Researcher: How does a nanobody grip a largely helical surface where leucines and tyrosines lie among charged and polar side chains? That is the problem posed by this site on the Clostridium flagellar protein FliT.

The target is MNNEMERYKELSKSMLDALEKEDYDEFDSLLYKRQEIIDSFTENNDSDYFEVLYDKYDIKSIDMKMKRLLRKYIENTKTEIKEYKLKMQSNESYISVKKENINIFSKRV

The starting nanobody is QLQLVESGGGLVQAGGSMRLSCAASRNIAGSISGWHRQAPGKQRELVAKIFKTSISYADSVKGRFTISRDNTKNTVYLQMNSLKVEDTAVYYCAAIDYEEVTGYWGQGTQVTVSS

The predicted pose of the binder on its target:
């Protein structure tokens, strides 16, 4: 009867497994497939019905586990991006200071 | 909720170039962003994606298409060079918000490559 929500749950379990294996490419691919199911409900004006089935199939517990793992991944990624940007900014500031010091030296000559 | 708005599509001759833009309604620097396309009668396919400094392309577009992102403008671009008739499709901007475990699609922009 609710074949779409059975598939939604199976995709959610597969997404969690992909996260536990740190296979983010597989996770992303599965997420787009899962999202197509949500989009189908929206296109048919069945969004309220989707919410009822989401609760009935107990998807929330799977989603909470995935969110926990994703927050860890996002935080590590943000830290790496921030550190890279700080290094690039420090290098640019160093280059700018170096150019200014060269100009000051030239004037003293 | 995240809104994605594509622009830059249209009609172009084979061998030509076109740049698609996708404006996001909020910061997407920590998200996957990308482009998918759907040709008539075919399934939607991944064209290019970007996450941090990691970029990947479908084999059919490698060397011809370039994805980039301007995080200060929350905008993702797809530069399409050496366009072929086979590139004719509706192009969709896509993003994944890992915090919400949600995928988002734009409304799509038509790209038509004439011979």
């Amino acid at each position: 009867m609710n074949n779409e929500m059975e598939r939604y749950k199976e995709l959610s379990k597969s997404m969690l497994d992909a996260l536990e294996k740190e296979d983010y490419d597989e996770f992303d691919s599965l997420l787009y497939k899962r999202q197509e199911i949500i989009d189908s409900f929206t296109e048919n004006n069945d969004s309220d019905y989707f919410e009822v089935l989401y609760d009935k199939y107990d998807i929330k517990s799977i989603d909470m586990k995935m969110k926990r793992l994703l927050r860890k991944y996002i935080e590590n990624t943000k830290t790496e991006i921030k550190e890279y940007k700080l290094k690039m900014q420090s290098n640019e500031s160093y280059i700018s200071v170096k150019k200014e010091n060269i100009n000051i030296f030239s004037k003293r000559v | 909720q995240l809104q994605l708005v594509e622009s830059g599509g249209g009609l172009v001759q084979a061998g030509g170039s076109m740049r698609l833009s996708c404006a996001a309604s909020r910061n997407i620097a920590g998200s996957i962003s990308g482009w998918h396309r759907q040709a008539p009668g075919k399934q939607r396919e991944l064209v290019a994606k970007i996450f941090k400094t990691s970029i990947s392309y479908a084999d059919s577009v490698k060397g011809r298409f370039t994805i980039s992102r301007d995080n200060t403008k929350n905008t993702v671009y797809l530069q399409m060079n050496s366009l072929k008739v086979e590139d004719t499709a509706v192009y969709y901007c896509a993003a994944i918000d890992y915090e919400e475990v949600t995928g988002y699609w734009g409304q799509g922009t038509q790209v038509t490559v004439s011979s």

Modeller: It has to cover the greasy patches while accommodating their polar neighbours. All structures and binding effects here are predictions, not experimental findings. Numbering runs sequentially along each chain, without an antibody scheme.

Researcher: The binder's Tyr98, in CDR3, touches target Phe27, Leu70, Tyr73 and Ile74 and hydrogen-bonds to Asp28. Might Tyr98Val bind more poorly?

Modeller: Yes, far poorer binding is expected. No reliable complex emerges; valine probably cannot span that patch, and it lacks the hydroxyl.

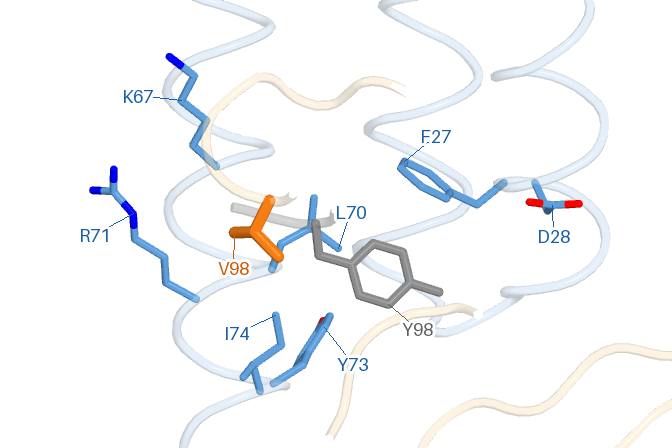
Tyr98Val beside target Phe27, Asp28, Leu70 and Tyr73, with the old side chain gray, the new orange and target residues blue. In every panel, a dashed line is a polar contact in that particular model; the text follows the consensus of the predictions, so the two can differ.

Researcher: In CDR2, Lys49 forms a salt bridge with target Asp25, and Phe51 rests against target Tyr73. Does Lys49Asn with Phe51Leu improve binding?

Modeller: No, predicted binding is much worse. The docking becomes uncertain, and either the lost charge or the lost ring could be responsible.

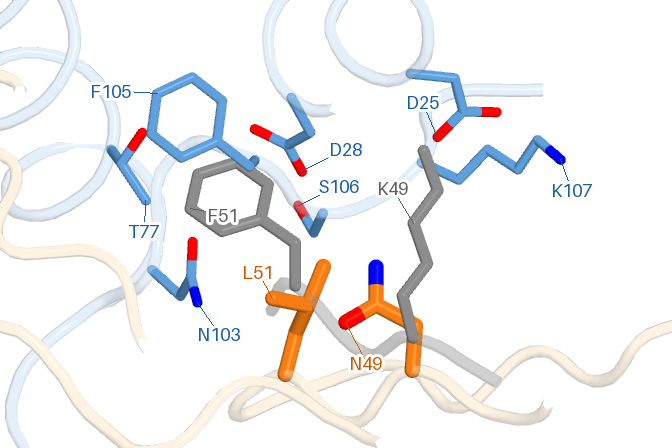
Lys49Asn and Phe51Leu near target Asp25, Asp28 and Thr77.

Researcher: Gly30, in CDR1, has no lasting target contact. Would Gly30Asn make the complex more or less stable?

Modeller: More stable, as modelled, so this mutant becomes the current lead. Asn30 only grazes target Lys78, and binder Ile32 eases off target Asp28, so the contacts hardly explain the gain.

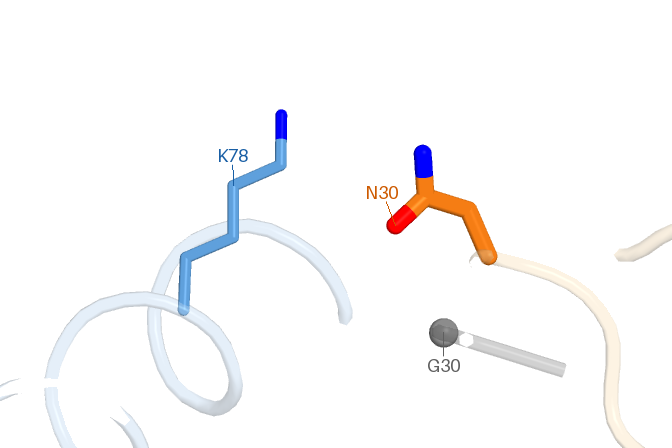
Gly30Asn near target Lys78.

Researcher: Ile96, in CDR3, lies against target Asp28, Leu31 and Tyr32, while Phe51 meets target Tyr73. What's the verdict on Phe51Leu with Ile96Asn?

Modeller: Unfavourable, with much weaker predicted binding. The binder shifts, though Leu51 keeps its partner and Asn96 hydrogen-bonds to Asp28 while touching the other two. An amide may suit that greasy spot badly, but neither substitution is isolated.

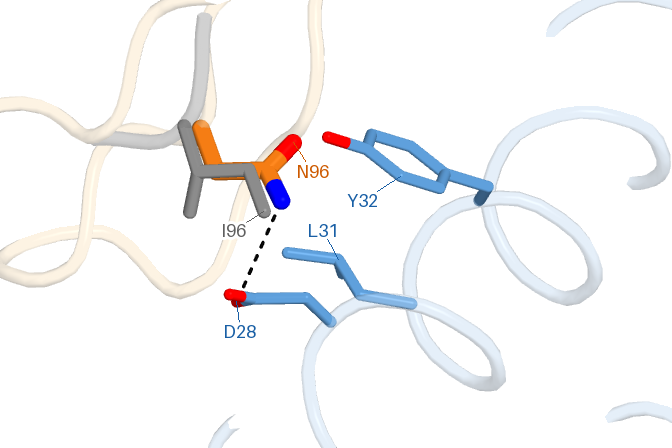
Ile96Asn beside target Asp28, Leu31 and Tyr32.

Researcher: Thr102, in CDR3, just brushes target Leu31 and Gln35. Might Thr102Pro weaken binding?

Modeller: Yes, a large loss is expected. The binder finds no dependable placement, perhaps because proline constrains the loop's backbone.

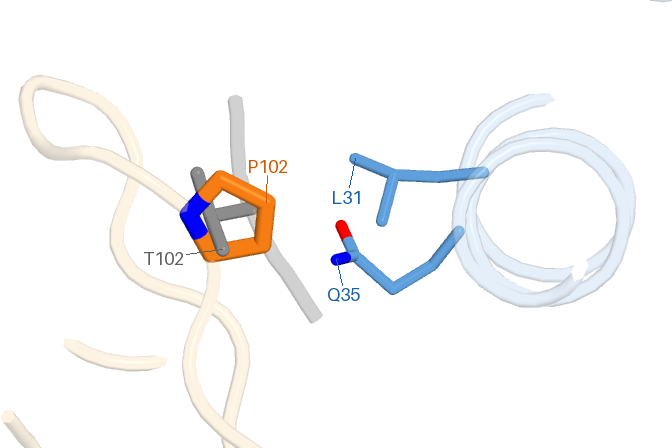
Thr102Pro, overlaid on the earlier pose, near target Leu31 and Gln35.

Researcher: Tyr98 still bonds to target Asp28 and covers the patch around Phe27. Does Tyr98Ile make the binder stick better?

Modeller: No, it is predicted to bind far worse. There is no convincing complex, suggesting that hydrophobicity alone cannot replace tyrosine's reach and hydroxyl.

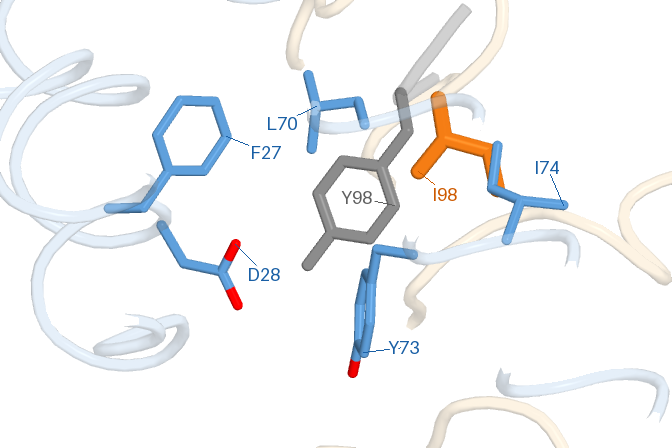
Tyr98Ile, overlaid on the earlier pose, among target Phe27, Asp28, Leu70, Tyr73 and Ile74.

Researcher: CDR2's Thr53 has no steady partner, while Ile96 meets target Asp28, Leu31 and Tyr32. Would Thr53Met with Ile96Phe raise or lower stability?

Modeller: Computed stability falls sharply. No clear docking emerges. The ring may crowd position 96, although the methionine could contribute.

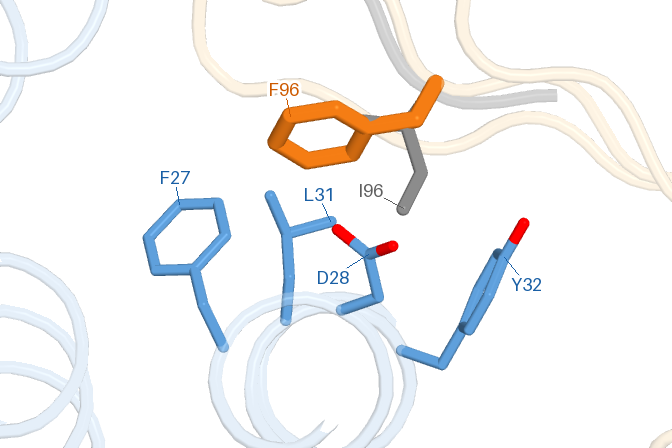
Ile96Phe, overlaid on the earlier pose, beside target Phe27, Asp28, Leu31 and Tyr32.

Researcher: CDR1's Ile32 grazes target Asp28, and CDR3's Gly103 hydrogen-bonds through its backbone to target Gln35. What's the verdict on Ile32Thr with Gly103Thr?

Modeller: Favourable: predicted binding improves, and both join the current lead. Thr32 remains peripheral, Thr103 nestles against target Leu31, Tyr32 and Gln35, and binder Thr102 gains a hydrogen bond to Gln35. That added packing plausibly helps, but the credit belongs to the pair.

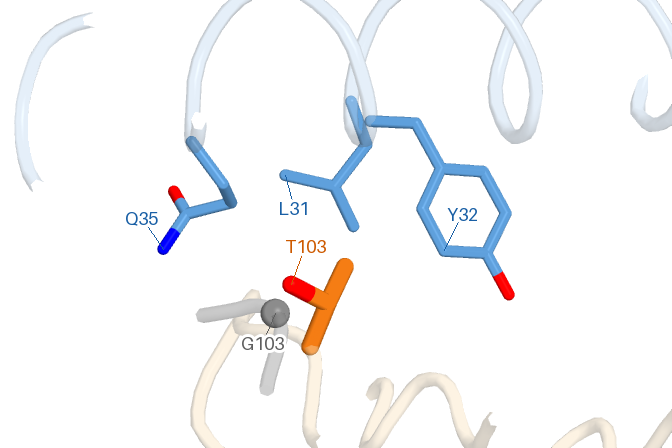
Gly103Thr beside target Leu31, Tyr32 and Gln35.

Researcher: Ile96 and Thr103 now share target Leu31 and Tyr32. Might Ile96Leu with Thr103Glu bind more poorly?

Modeller: Yes, much poorer binding is expected. Leu96 retains its contacts and CDR2 gains some, but Glu103 loses Leu31 and sits near target Asp39, where like charges probably repel.

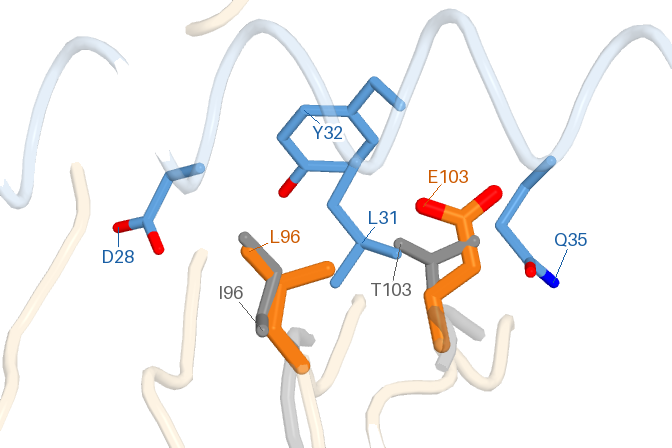
Ile96Leu and Thr103Glu beside target Asp28, Leu31, Tyr32 and Gln35.

Researcher: CDR2's Ser56 skims target Asp25, and Tyr98 links target Asp28 to the hydrophobic patch. Does Ser56Asn with Tyr98Val improve binding?

Modeller: No, modelled binding is far worse. The complex is again uncertain. Tyr98Val is damaging alone in the starting design, so it probably suffices here.

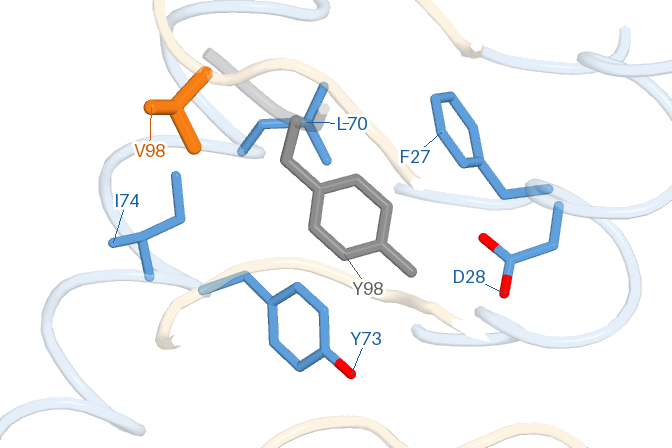
Tyr98Val, overlaid on the earlier pose, among target Phe27, Asp28, Leu70, Tyr73 and Ile74.

Researcher: Would Ile96Leu alone, at the contact with target Asp28, Leu31 and Tyr32, make the complex more or less stable?

Modeller: About equally stable, by prediction, so the current lead stays. Leucine keeps all three partners; binder Asn30 gains target Ile74, while Thr103 loses target Gln35. This points to glutamate as the problem in the Ile96Leu and Thr103Glu pair.

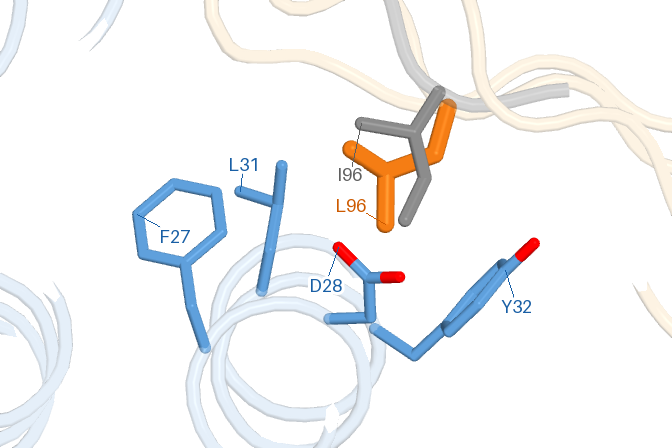
Ile96Leu beside target Phe27, Asp28, Leu31 and Tyr32.

Researcher: Thr103 sits against target Leu31, Tyr32 and Gln35. What's the verdict on Thr103Lys?

Modeller: Unfavourable, with far weaker computed binding. No trustworthy placement results. Since both charges fare badly, long charged side chains probably fit poorly here.

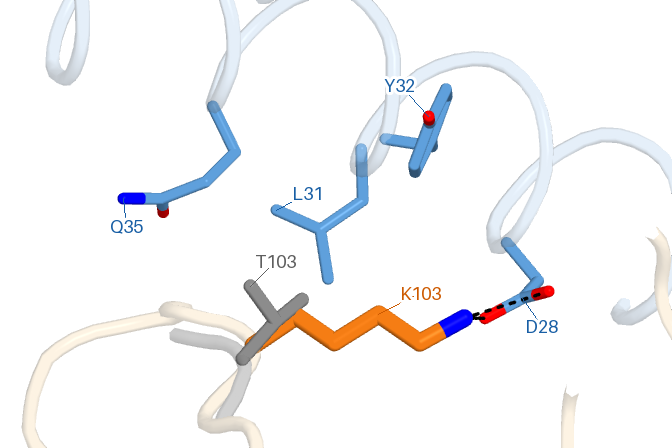
Thr103Lys near target Asp28, Leu31, Tyr32 and Gln35.

Researcher: Thr102 hydrogen-bonds to target Gln35. Might Thr102Trp weaken binding?

Modeller: Yes, a steep drop is expected. The docking is unresolved, possibly because the indole is too bulky.

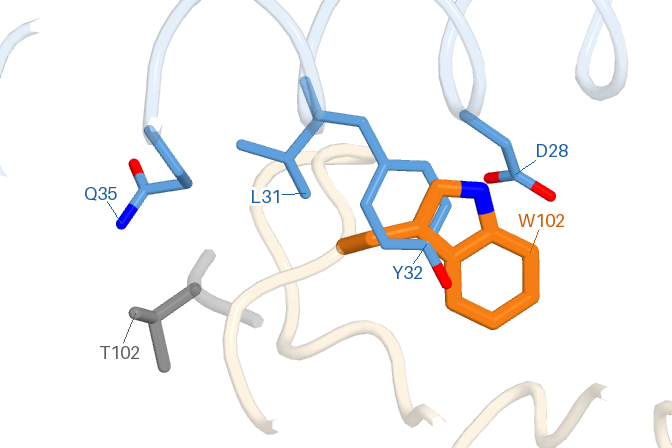
Thr102Trp, overlaid on the earlier pose, near target Asp28, Leu31, Tyr32 and Gln35.

Researcher: Phe51 leans on target Tyr73. Does Phe51Tyr make the binder stick better?

Modeller: No, predicted binding stays roughly level, and phenylalanine is retained. Tyr51 keeps that contact and hydrogen-bonds to target Thr77, while the binder shifts and Asn30 reaches target Ile74. The new bond may merely repay the hydroxyl's loss of water.

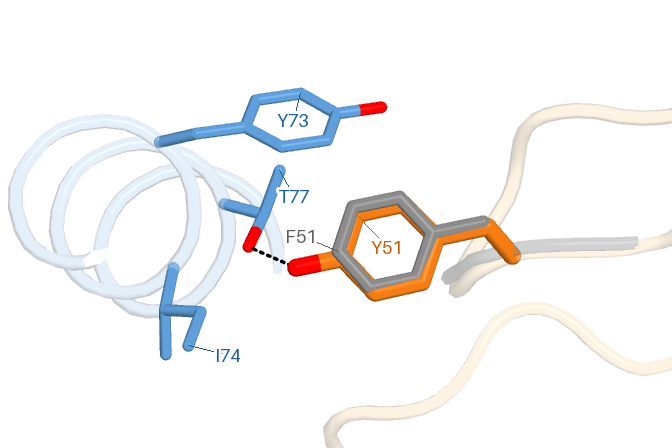
Phe51Tyr beside target Tyr73, Ile74 and Thr77.

Researcher: Would Thr102Ile, replacing the threonine bonded to target Gln35, raise or lower stability?

Modeller: Modelled stability is about equal, so the current lead stands. Ile102 only brushes target Leu31 and Gln35, and Asn30 again meets target Ile74. The hydrogen bond seems dispensable; a modest, beta-branched shape may matter more.

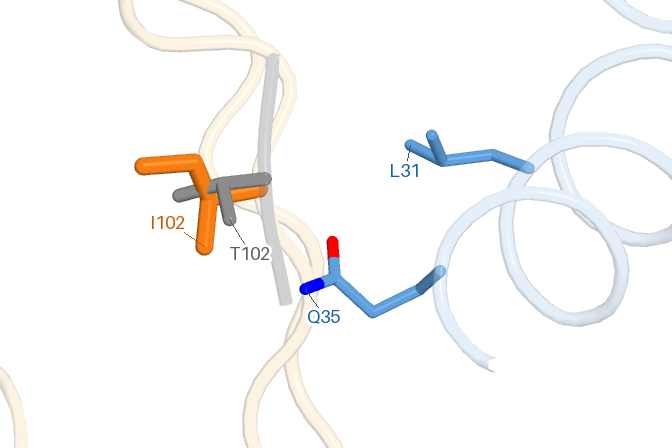
Thr102Ile near target Leu31 and Gln35.

Researcher: Lys52, in CDR2, lies along target Thr77 and Ile81. What's the verdict on Lys52His?

Modeller: Neutral: expected binding is essentially unchanged, and lysine stays. Histidine keeps both contacts and hydrogen-bonds to Thr77, while Asn30 picks up target Ile74. A full positive charge appears unnecessary.

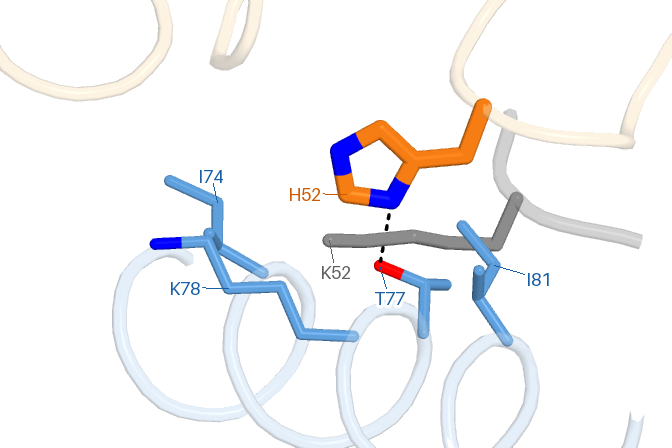
Lys52His beside target Ile74, Thr77, Lys78 and Ile81.

Researcher: Phe51 touches target Tyr73, and Thr103 touches target Leu31, Tyr32 and Gln35. Might Phe51Tyr with Thr103Leu bind more poorly?

Modeller: Yes, far poorer binding is predicted. The binder moves: Tyr51 and Tyr98 meet target Tyr24, and Tyr98 leaves target Tyr73 and Ile74. Leu103 misses target Leu31, and Ala94 loses target Tyr32. Phe51Tyr alone is neutral, so leucine's bulk, or the combination, is the likely cause.

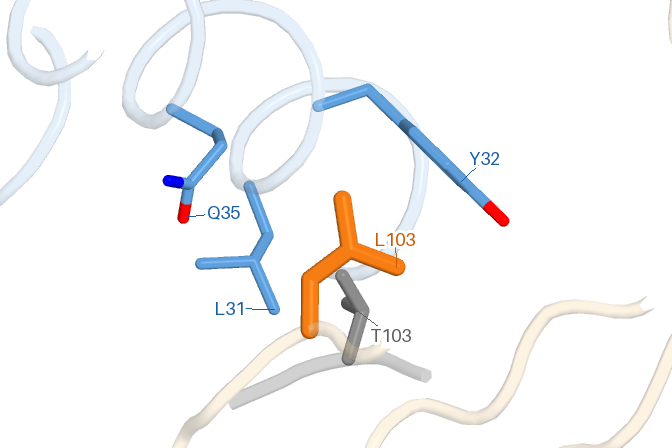
Thr103Leu near target Leu31, Tyr32 and Gln35.

Researcher: Ser33, in CDR1, makes no persistent target contact. Does Ser33Val improve binding?

Modeller: Yes, predicted binding improves, and this mutant becomes the current lead. Val33 has no steady partner either, but the binder shifts so that Asn30 and Phe51 touch target Ile74 and Lys52 hydrogen-bonds to its backbone. Valine may act indirectly by reshaping the loops.

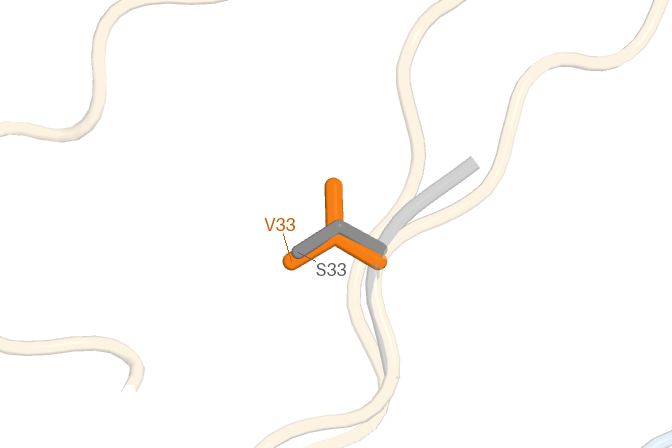
Ser33Val, with no target residue close enough to draw.

Researcher: Which design ranks best overall?

Modeller: The one carrying Gly30Asn, Ile32Thr, Ser33Val and Gly103Thr. It has a confidently modelled interface and is predicted to bind far better than the start.

Its sequence is QLQLVESGGGLVQAGGSMRLSCAASRNIANSTVGWHRQAPGKQRELVAKIFKTSISYADSVKGRFTISRDNTKNTVYLQMNSLKVEDTAVYYCAAIDYEEVTTYWGQGTQVTVSS

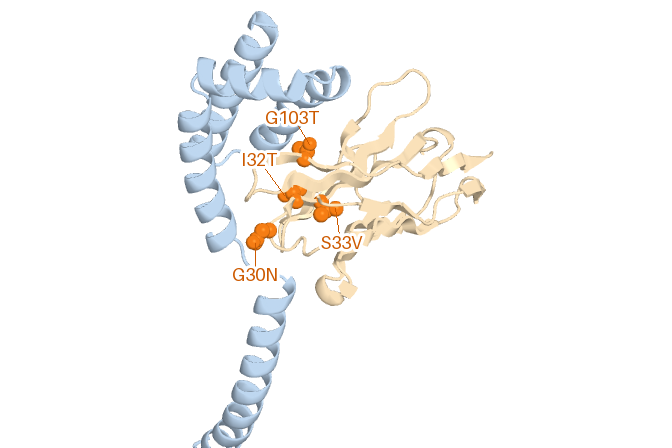
The final complex, with the target pale blue, the binder pale orange and side chains differing from the start as orange spheres.

Researcher: What does this target want from a binder?

Modeller: The predictions favour a closely fitted CDR3. Tyrosine at 98 covers target Phe27, Leu70, Tyr73 and Ile74 while bonding to Asp28. Isoleucine or leucine at 96 and a compact threonine at 103 cover target Leu31 and Tyr32, with binder His36, Ala94 and Trp105 also around that tyrosine. Position 102 accepts threonine or isoleucine.

In CDR2, they favour keeping Lys49 opposite target Asp25 and Asp28 together with an aromatic ring at 51, while 52 takes lysine or histidine. In CDR1, Asn30 and Val33 are preferred despite little direct contact. They argue against valine or isoleucine at 98, proline or tryptophan at 102, and long charged residues at 103. Leucine at 103 and asparagine or phenylalanine at 96 also look risky, though that evidence comes only from paired substitutions.